The surface our binder covers has a helix with exposed hydrophobic side chains, a charged loop beside it, and the edge of a β-sheet. It belongs to a GNAT family N-acetyltransferase from Eubacteriales, and the binder is a nanobody. Every structure here is a model, and every verdict on binding comes from computation, not experiment.

The target, possibly one domain of the full protein: MEKYRKDALNMGIVIRRAEQEDQSELQRLLKYIAALHHAGRPDIFRSGSSKYDAAQLAEILQDERKPVFVAADETRHVFGYAFCIVRESGGDALLNSRRILYVDDLCVEEQSRGRGLGRALLEEVKKHALFLGAQSVELNVWNFNQSAVSFYEHLGFSVQKSILELPLNPSL

The starting nanobody: QVQLQESGGGLVQAGGSLRLSCAASGNIDVNSDMGWYRQAPGKEREFVAAITGKGGTYYADSVKGRFTISRDNAKNTVYLQMNSLKPEDTAVYYCASSYLRYWGQGTQVTVSS

Computed backbone of the complex, before any changes:
């Protein structure tokens, strides 16, 4: 249940809520994941960018509806993160009301992979979701990132729905 | 180490009100996020309400508009005001903190028709 969180602690790594002082380390990893996405789909993702500027990240870190979790040591080196969003949906004629915890972005530093930190972060996300009375933890994963797809499958995620693409050539 | 003690349960008629208290002691920093959960006989424990360290609140659909969670940080105490009680609210009510790592012993709420 809490195996990976305890394993991280044995390595001097704490799974905790992100703080404003974590911004520079968060930006470093956001740029890393943005580069990964650009490499996978350069037609969709810009090169040389980050998902959030400094003001946007500061706002997210103050927003209780957008919890951010980090794997960090006592020096504030951030080994990984999970950006989450609390979503309330449904409650109309068609859909039941649902509360979910959506994982908008999850990243583990390349040098730190294979140490269970992604699992430790998701353990904390699941605990937070249960604390809020959420019915599920949900995410989108880009198909080009097969290691992420495998990671989530091994953690028990199943496909809820798919977005299918028919590429078109505008010069024809 | 955190200790949680619930109080305020009892027997009440349908339509009545009760106020539950959860007093926290020990390492208070781990108690910033707290919630109420309940378990009726033969059923699984279910979410009732949660309050974050910054005061954000969440409720199960079944209790929205009837129950109010609040906190008094000076007393390290979280409250659950339960109004318009129904027989289906009958359960043992537990408080929990630190992402459900610490739990109280529970307090019985019985709502008679």
């Amino acid at each position: 249940m809490e195996k990976y969180r305890k394993d991280a602690l044995n390595m001097g790594i704490v799974i905790r809520r992100a703080e404003q002082e974590d911004q520079s380390e968060l930006q470093r990893l956001l740029k890393y994941i943005a580069a990964l996405h650009h490499a996978g789909r350069p037609d969709i993702f810009r090169s040389g960018s980050s998902k959030y500027d400094a003001a946007q990240l500061a706002e997210i870190l103050q927003d209780e509806r957008k919890p951010v979790f980090v794997a960090a040591d006592e020096t504030r080196h951030v080994f990984g993160y999970a950006f989450c969003i609390v979503r309330e949906s449904g409650g109309d004629a068609l859909l039941n009301s649902r509360r979910i915890l959506y994982v908008d972005d999850l990243c583990v530093e390349e040098q730190s992979r294979g140490r269970g930190l992604g699992r430790a972060l998701l353990e904390e996300v699941k605990k937070h979701a249960l604390f809020l009375g959420a019915q599920s933890v949900e995410l989108n994963v880009w198909n080009f990132n097969q290691s992420a797809v495998s990671f989530y499958e091994h953690l028990g995620f199943s496909v809820q729905k798919s977005i299918l693409e028919l590429p078109l050539n505008p010069s024809l | 180490q955190v200790q949680l003690q619930e109080s305020g349960g009892g027997l009440v008629q349908a339509g009545g009100s009760l106020r539950l208290s959860c007093a926290a002691s020990g390492n208070i920093d781990v108690n910033s996020d707290m919630g109420w959960y309940r378990q009726a006989p033969g059923k699984e424990r279910e979410f009732v309400a949660a309050i974050t360290g910054k005061g954000g609140t969440y409720y199960a659909d079944s209790v929205k508009g009837r129950f109010t969670i609040s906190r008094d940080n000076a007393k390290n105490t979280v409250y659950l005001q339960m109004n318009s009680l129904k027989p289906e609210d009958t359960a043992v009510y537990y408080c929990a903190s630190s992402y459900l790592r610490y739990w109280g012993q529970g307090t019985q709420v019985t709502v008679s028709s």

We number each chain sequentially, without an antibody numbering scheme. Every swap is in the binder.

At the start, the binder's D33, Y37, F47, A50, T52 and L100 surround F131 on the target's helix. CDR2 runs along the target's loop residues E64 and R65 and reaches its R99 on the sheet, while CDR3 lies against the helix. This design is our first running best.

## Mutant 1

We begin with A50Y, K54Y and Y59D in CDR2, plus R101K in CDR3. The mutant ranks far lower and has no reliable docked structure. The binder's A50 sits against the target's F131, where tyrosine may not fit. Lysine keeps the charge that R101 uses to pair with the target's E2 and E124, but has less reach. Any of the four swaps could be responsible.

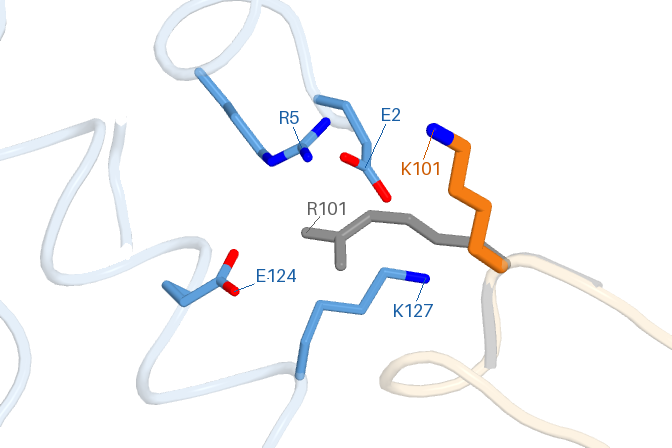
R101K, overlaid on the earlier pose near target E2, R5, E124 and K127, with the old side chain gray, the new one orange and target residues blue. These views use one predicted model apiece and draw its polar contacts as dashes; only those that persist from model to model count as bonds in the text.

## Mutant 2

Y58Q in CDR2 and Y99E in CDR3 together are predicted to bind much worse. The binder's Y58 lies against the target's R65, R99 and L132, and its Y99 against F69, E124, K127 and H128. Both rings give way to flexible polar chains, and the lost surface may be why no convincing pose emerges.

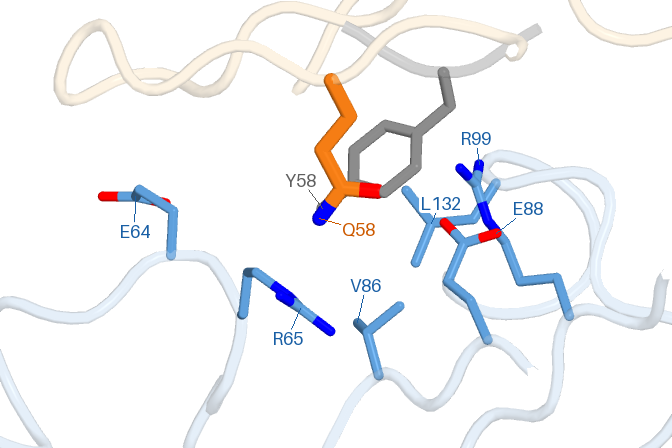
Y58Q beside target R65, R99 and L132.

## Mutant 3

With G56T in CDR2 and S98Q in CDR3, the ranking is essentially unchanged. Threonine hydrogen-bonds to the target's E64, as glycine did through its backbone, so one bond seems to replace another. Neither residue at binder position 98 holds a steady contact, and the binder's Y99 leaves the target's F69. We keep the starting design.

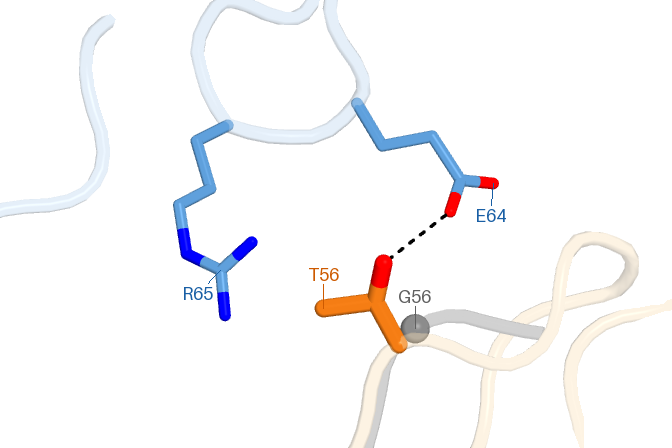
G56T with target E64 and R65.

## Mutant 4

Next come A50G, G56R and Y58L in CDR2, with L100G in CDR3. Predicted binding is far weaker, and the pose is uncertain. The glycines remove side chains that touch the target's F131, leucine removes the ring by its R65, and arginine brings a positive charge close to that same R65. We cannot separate these effects.

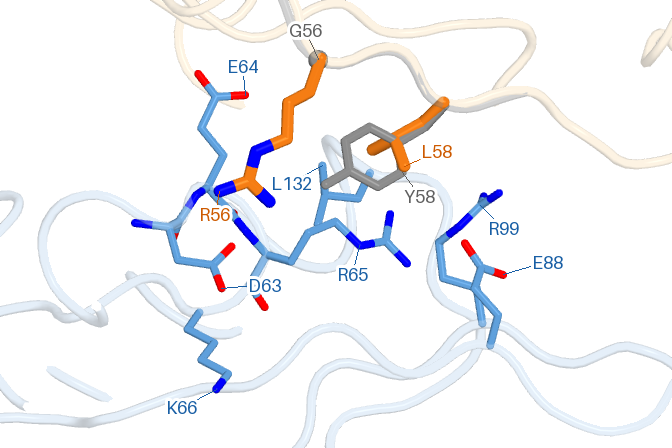
Y58L and G56R, overlaid on the earlier pose near target E64, R65 and R99.

## Mutant 5

M34L in CDR1, paired with Y99W in CDR3, ranks much lower. Binder position 34 only grazes the target's F131, before and after. Tryptophan keeps the target's E124 and K127 but loses F69 and H128. The larger ring may sit poorly here, though the leucine could also disturb the nanobody's core.

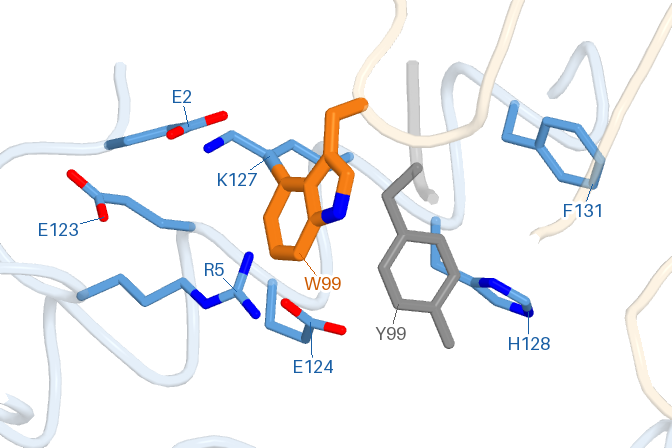
Y99W among target E124, K127 and H128.

## Mutant 6

K54R in CDR2 and L100Y in CDR3 give a mutant predicted to bind more weakly. Arginine preserves lysine's contacts with the target's E64. Tyrosine loses leucine's hold on the target's L130 and F131, while the binder's Y99 slips from F69 and its R101 no longer rests against E2 and R5. The losses cluster in CDR3, which casts suspicion on L100Y.

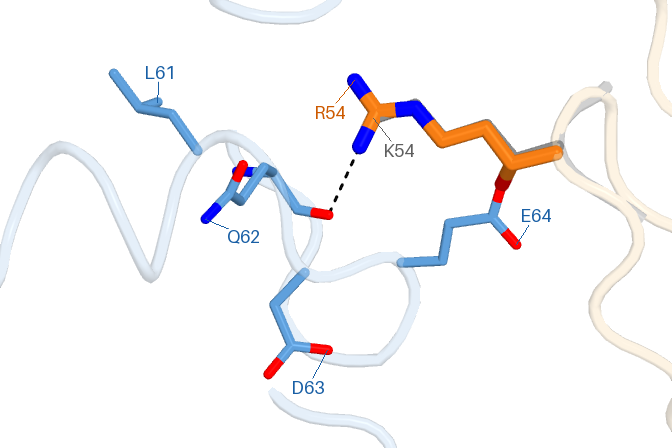
K54R beside target Q62 and E64.

## Mutant 7

Here we have D33G in CDR1, G56N and Y58Q in CDR2, and R101H in CDR3. The mutant ranks far lower, with no trustworthy pose. Side chains facing the target's F131 and R65 are trimmed, and histidine, usually neutral, is unlikely to sustain arginine's salt bridges to the target's E2 and E124.

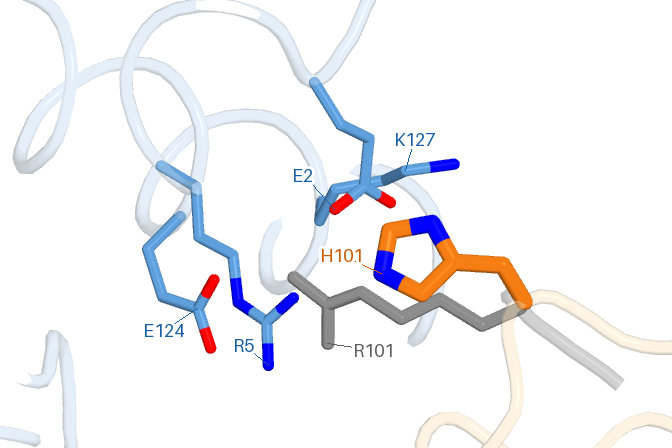
R101H, overlaid on the earlier pose near target E2 and E124.

## Mutant 8

Take I51M and Y58M in CDR2, with Y99L and L100V in CDR3. Binding is predicted to be much worse, and the binder cannot be placed reliably. Its I51 hardly meets the target, but Y58 and Y99 both present broad rings. The replacements are all hydrophobic, which suggests that shape matters as well as greasiness.

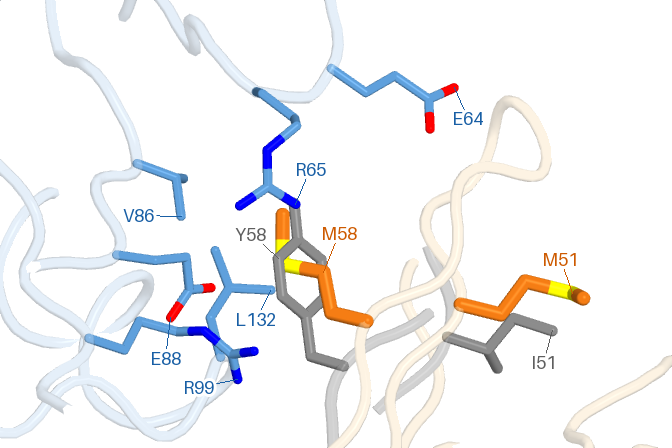
Y58M and I51M, with target R65, R99 and L132.

## Mutant 9

A50L, G55Y and G56H in CDR2, together with R101Y in CDR3, rank far lower. No dependable pose results. Larger side chains may crowd the target's F131 and E64, and tyrosine gives up the charge that pairs with its E2 and E124.

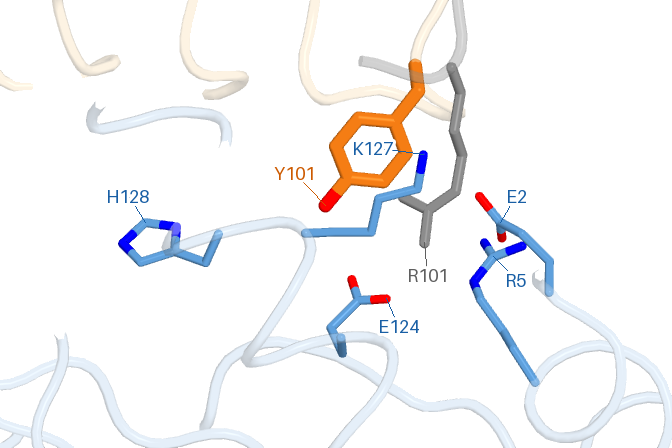
R101Y, overlaid on the earlier pose near target E2, E124 and K127.

## Mutant 10

Now try I51L, K54R and Y58D in CDR2, with L100P in CDR3. We get much weaker predicted binding and an unresolved pose. Aspartate might seem to suit the target's R65 and R99, but it cannot cover them and L132 as a ring does. Proline also constrains the CDR3 backbone, so the cause stays open.

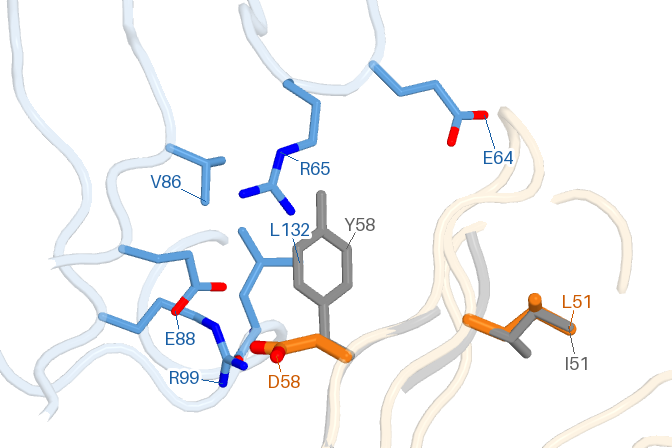
Y58D and I51L, overlaid on the earlier pose near target R65, R99 and L132.

## Mutant 11

A50K in CDR2 with Y99W in CDR3 ranks far below the running best. There is no credible pose to inspect. Lysine puts a long, charged chain where alanine meets the target's F131, a likely mismatch, though the tryptophan was also in mutant 5 and may contribute.

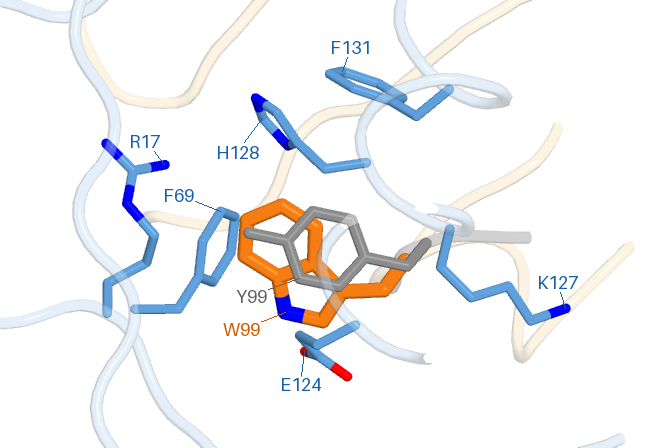
Y99W, overlaid on the earlier pose near target E124, K127 and H128.

## Mutant 12

K54R, G56T and Y58F in CDR2, plus S98Q in CDR3, are predicted to bind more tightly. Phenylalanine loses tyrosine's hydrogen bond to the target's R65, but keeps the ring against R65, R99 and L132 and adds V86. That suggests the hydroxyl is dispensable.

The binder's T56 touches and hydrogen-bonds to the target's E64, while its R54 stays against E64 without the backbone bond. The binder's D61 gains a hydrogen bond to the target's S97, and its Y99 leaves the target's F69. G56T and S98Q were neutral as a pair, so the gain may need Y58F, K54R or the combination. All four go into the new running best.

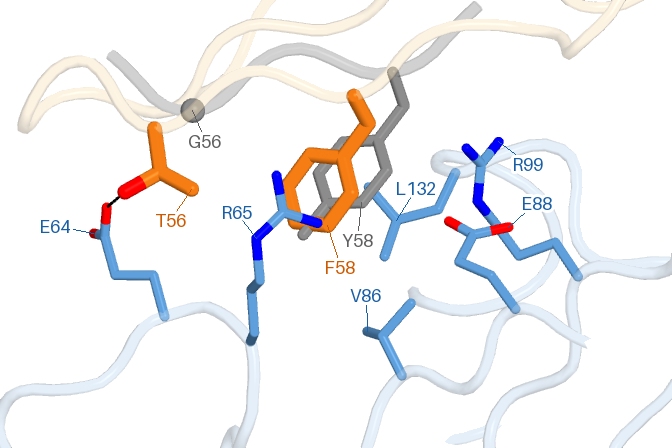
Y58F and G56T with target E64, R65, V86, R99 and L132.

## Mutant 13

A50V, F58H and Y59A in CDR2, with S97G in CDR3, rank much lower. The pose becomes unreliable. Valine adds bulk against the target's F131, and histidine offers a more polar ring to its V86 and L132. The binder's Y59 bonds to the target through its backbone and its S97 has no steady contact, so those swaps may act indirectly, if at all.

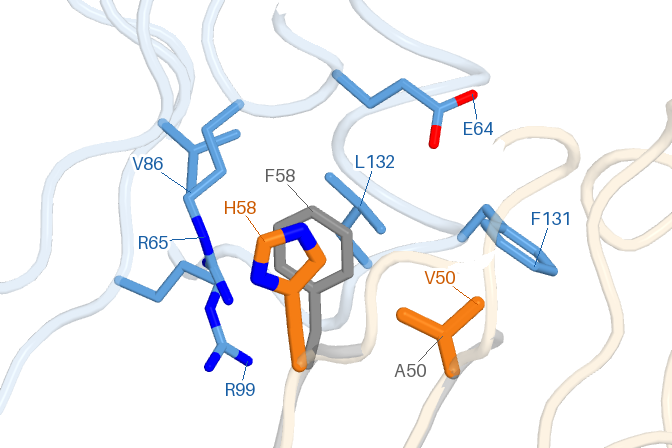
F58H and A50V, overlaid on the earlier pose near target R65, V86, F131 and L132.

## Mutant 14

Y99P, alone in CDR3, is predicted to bind better. Tyrosine's contacts with the target's E124, K127 and H128 give way to a backbone hydrogen bond to K127. The binder's Q98, idle until now, hydrogen-bonds to the target's H128 and leans on F131, while its L100 lets go of L130 and F131. The binder's R54 regains its backbone bond to the target's E64.

Proline restricts the backbone, so it plausibly settles CDR3 into a shape that puts glutamine to work. This swap earns the credit by itself and joins the running best.

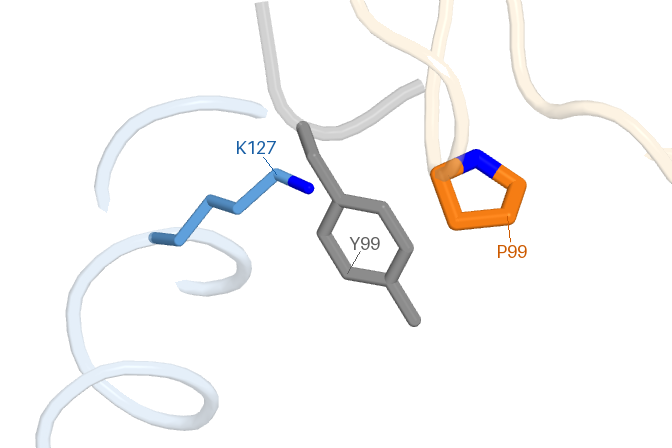
Y99P beside target K127, with the old binder overlaid on the new pose.

## Mutant 15

M34V in CDR1, with G55R, T56Y and F58W in CDR2, ranks lower. Tryptophan reaches the same target residues as phenylalanine, and valine stays peripheral. But the binder's Y56 lacks threonine's hydrogen bond to the target's E64, its R55 finds no steady partner, and its R54 loses E64 altogether. A salt bridge gained between the binder's R101 and the target's E2 apparently cannot offset that looser grip.

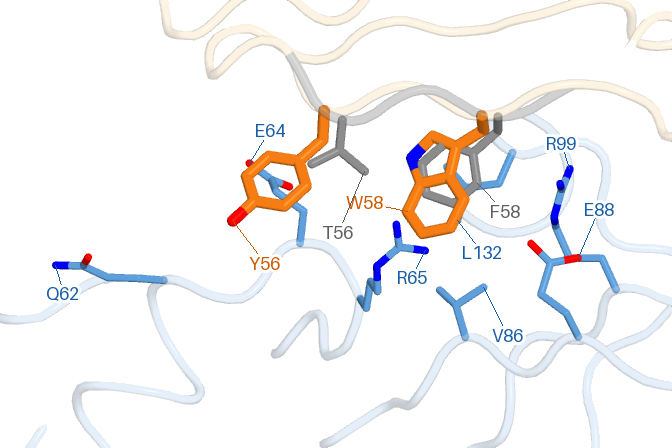
F58W and T56Y with target E64, R65, V86 and R99.

## Mutant 16

T52Y in CDR2 and P99W in CDR3 leave predicted binding about level. Tyrosine trades threonine's hydrogen bond to the target's E64 for one to H128, and touches F131 and L132. Tryptophan spreads along the target's helix, bonds to H128 and reaches R17, and the binder's R54 forms a salt bridge with the target's E64.

However, the binder's Q98 loses the target's H128 and F131, and proline's backbone bond is gone. The gains and losses may cancel, and the running best stands.

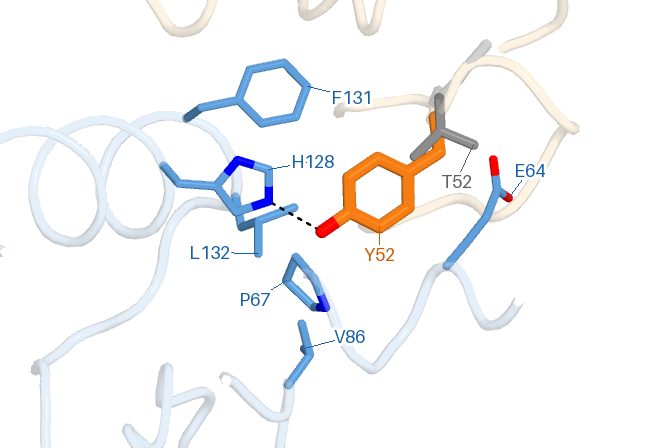
T52Y among target E64, H128, F131 and L132.

## Mutant 17

With T52L and Y59F, both in CDR2, the design ranks higher. Leucine gives up threonine's hydrogen bond to the target's E64 but stays against it and reaches the hydrophobic L132. The binder's G53, G55 and T56 gain backbone hydrogen bonds to E64, and F59 keeps tyrosine's backbone bond to the target's R99.

Leucine may seat the loop so that its backbone cradles the glutamate, although neither swap is tested alone. We keep both.

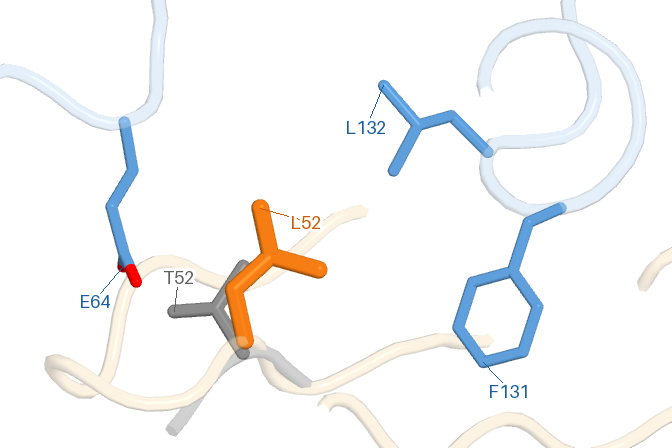
T52L with target E64, F131 and L132.

## What this target wants

Mutant 17 is the best design overall. It carries T52L, K54R, G56T, Y58F, Y59F, S98Q and Y99P, ranks far higher than the start, and has a confidently predicted interface.

Its sequence: QVQLQESGGGLVQAGGSLRLSCAASGNIDVNSDMGWYRQAPGKEREFVAAILGRGTTFFADSVKGRFTISRDNAKNTVYLQMNSLKPEDTAVYYCASQPLRYWGQGTQVTVSS

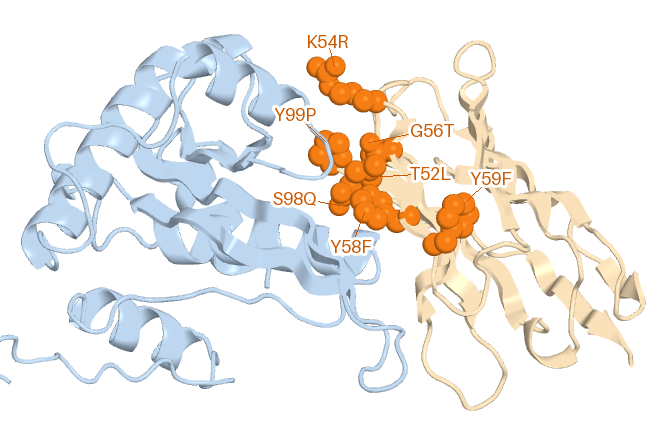
The final complex, with the target pale blue, the binder pale orange and side chains changed from the start as orange spheres.

The predictions favor enclosing the target's F131 and L132 with the binder's Y37, F47, A50 and L52: aromatic walls, a small residue at 50 and a moderate hydrophobic one at 52. Every mutant that changes A50 ranks far lower, though always alongside other swaps.

At the target's E64, they favor backbone hydrogen bonds from binder positions 53 to 56, with glycine at 55 and threonine at 56. Binder position 58 does best with phenylalanine against the target's R65, V86, R99 and L132, while position 59 bonds to R99 through its backbone.

In CDR3, they favor proline at 99, glutamine at 98 to meet the target's H128 and F131, and arginine at 101 to pair with its E124.

The swaps to avoid, judging from mutants with several changes, are those that remove the ring at binder position 58 or make it more polar, crowd the turn at 55 and 56, or replace R101. A larger contact surface alone does not assure tighter predicted binding.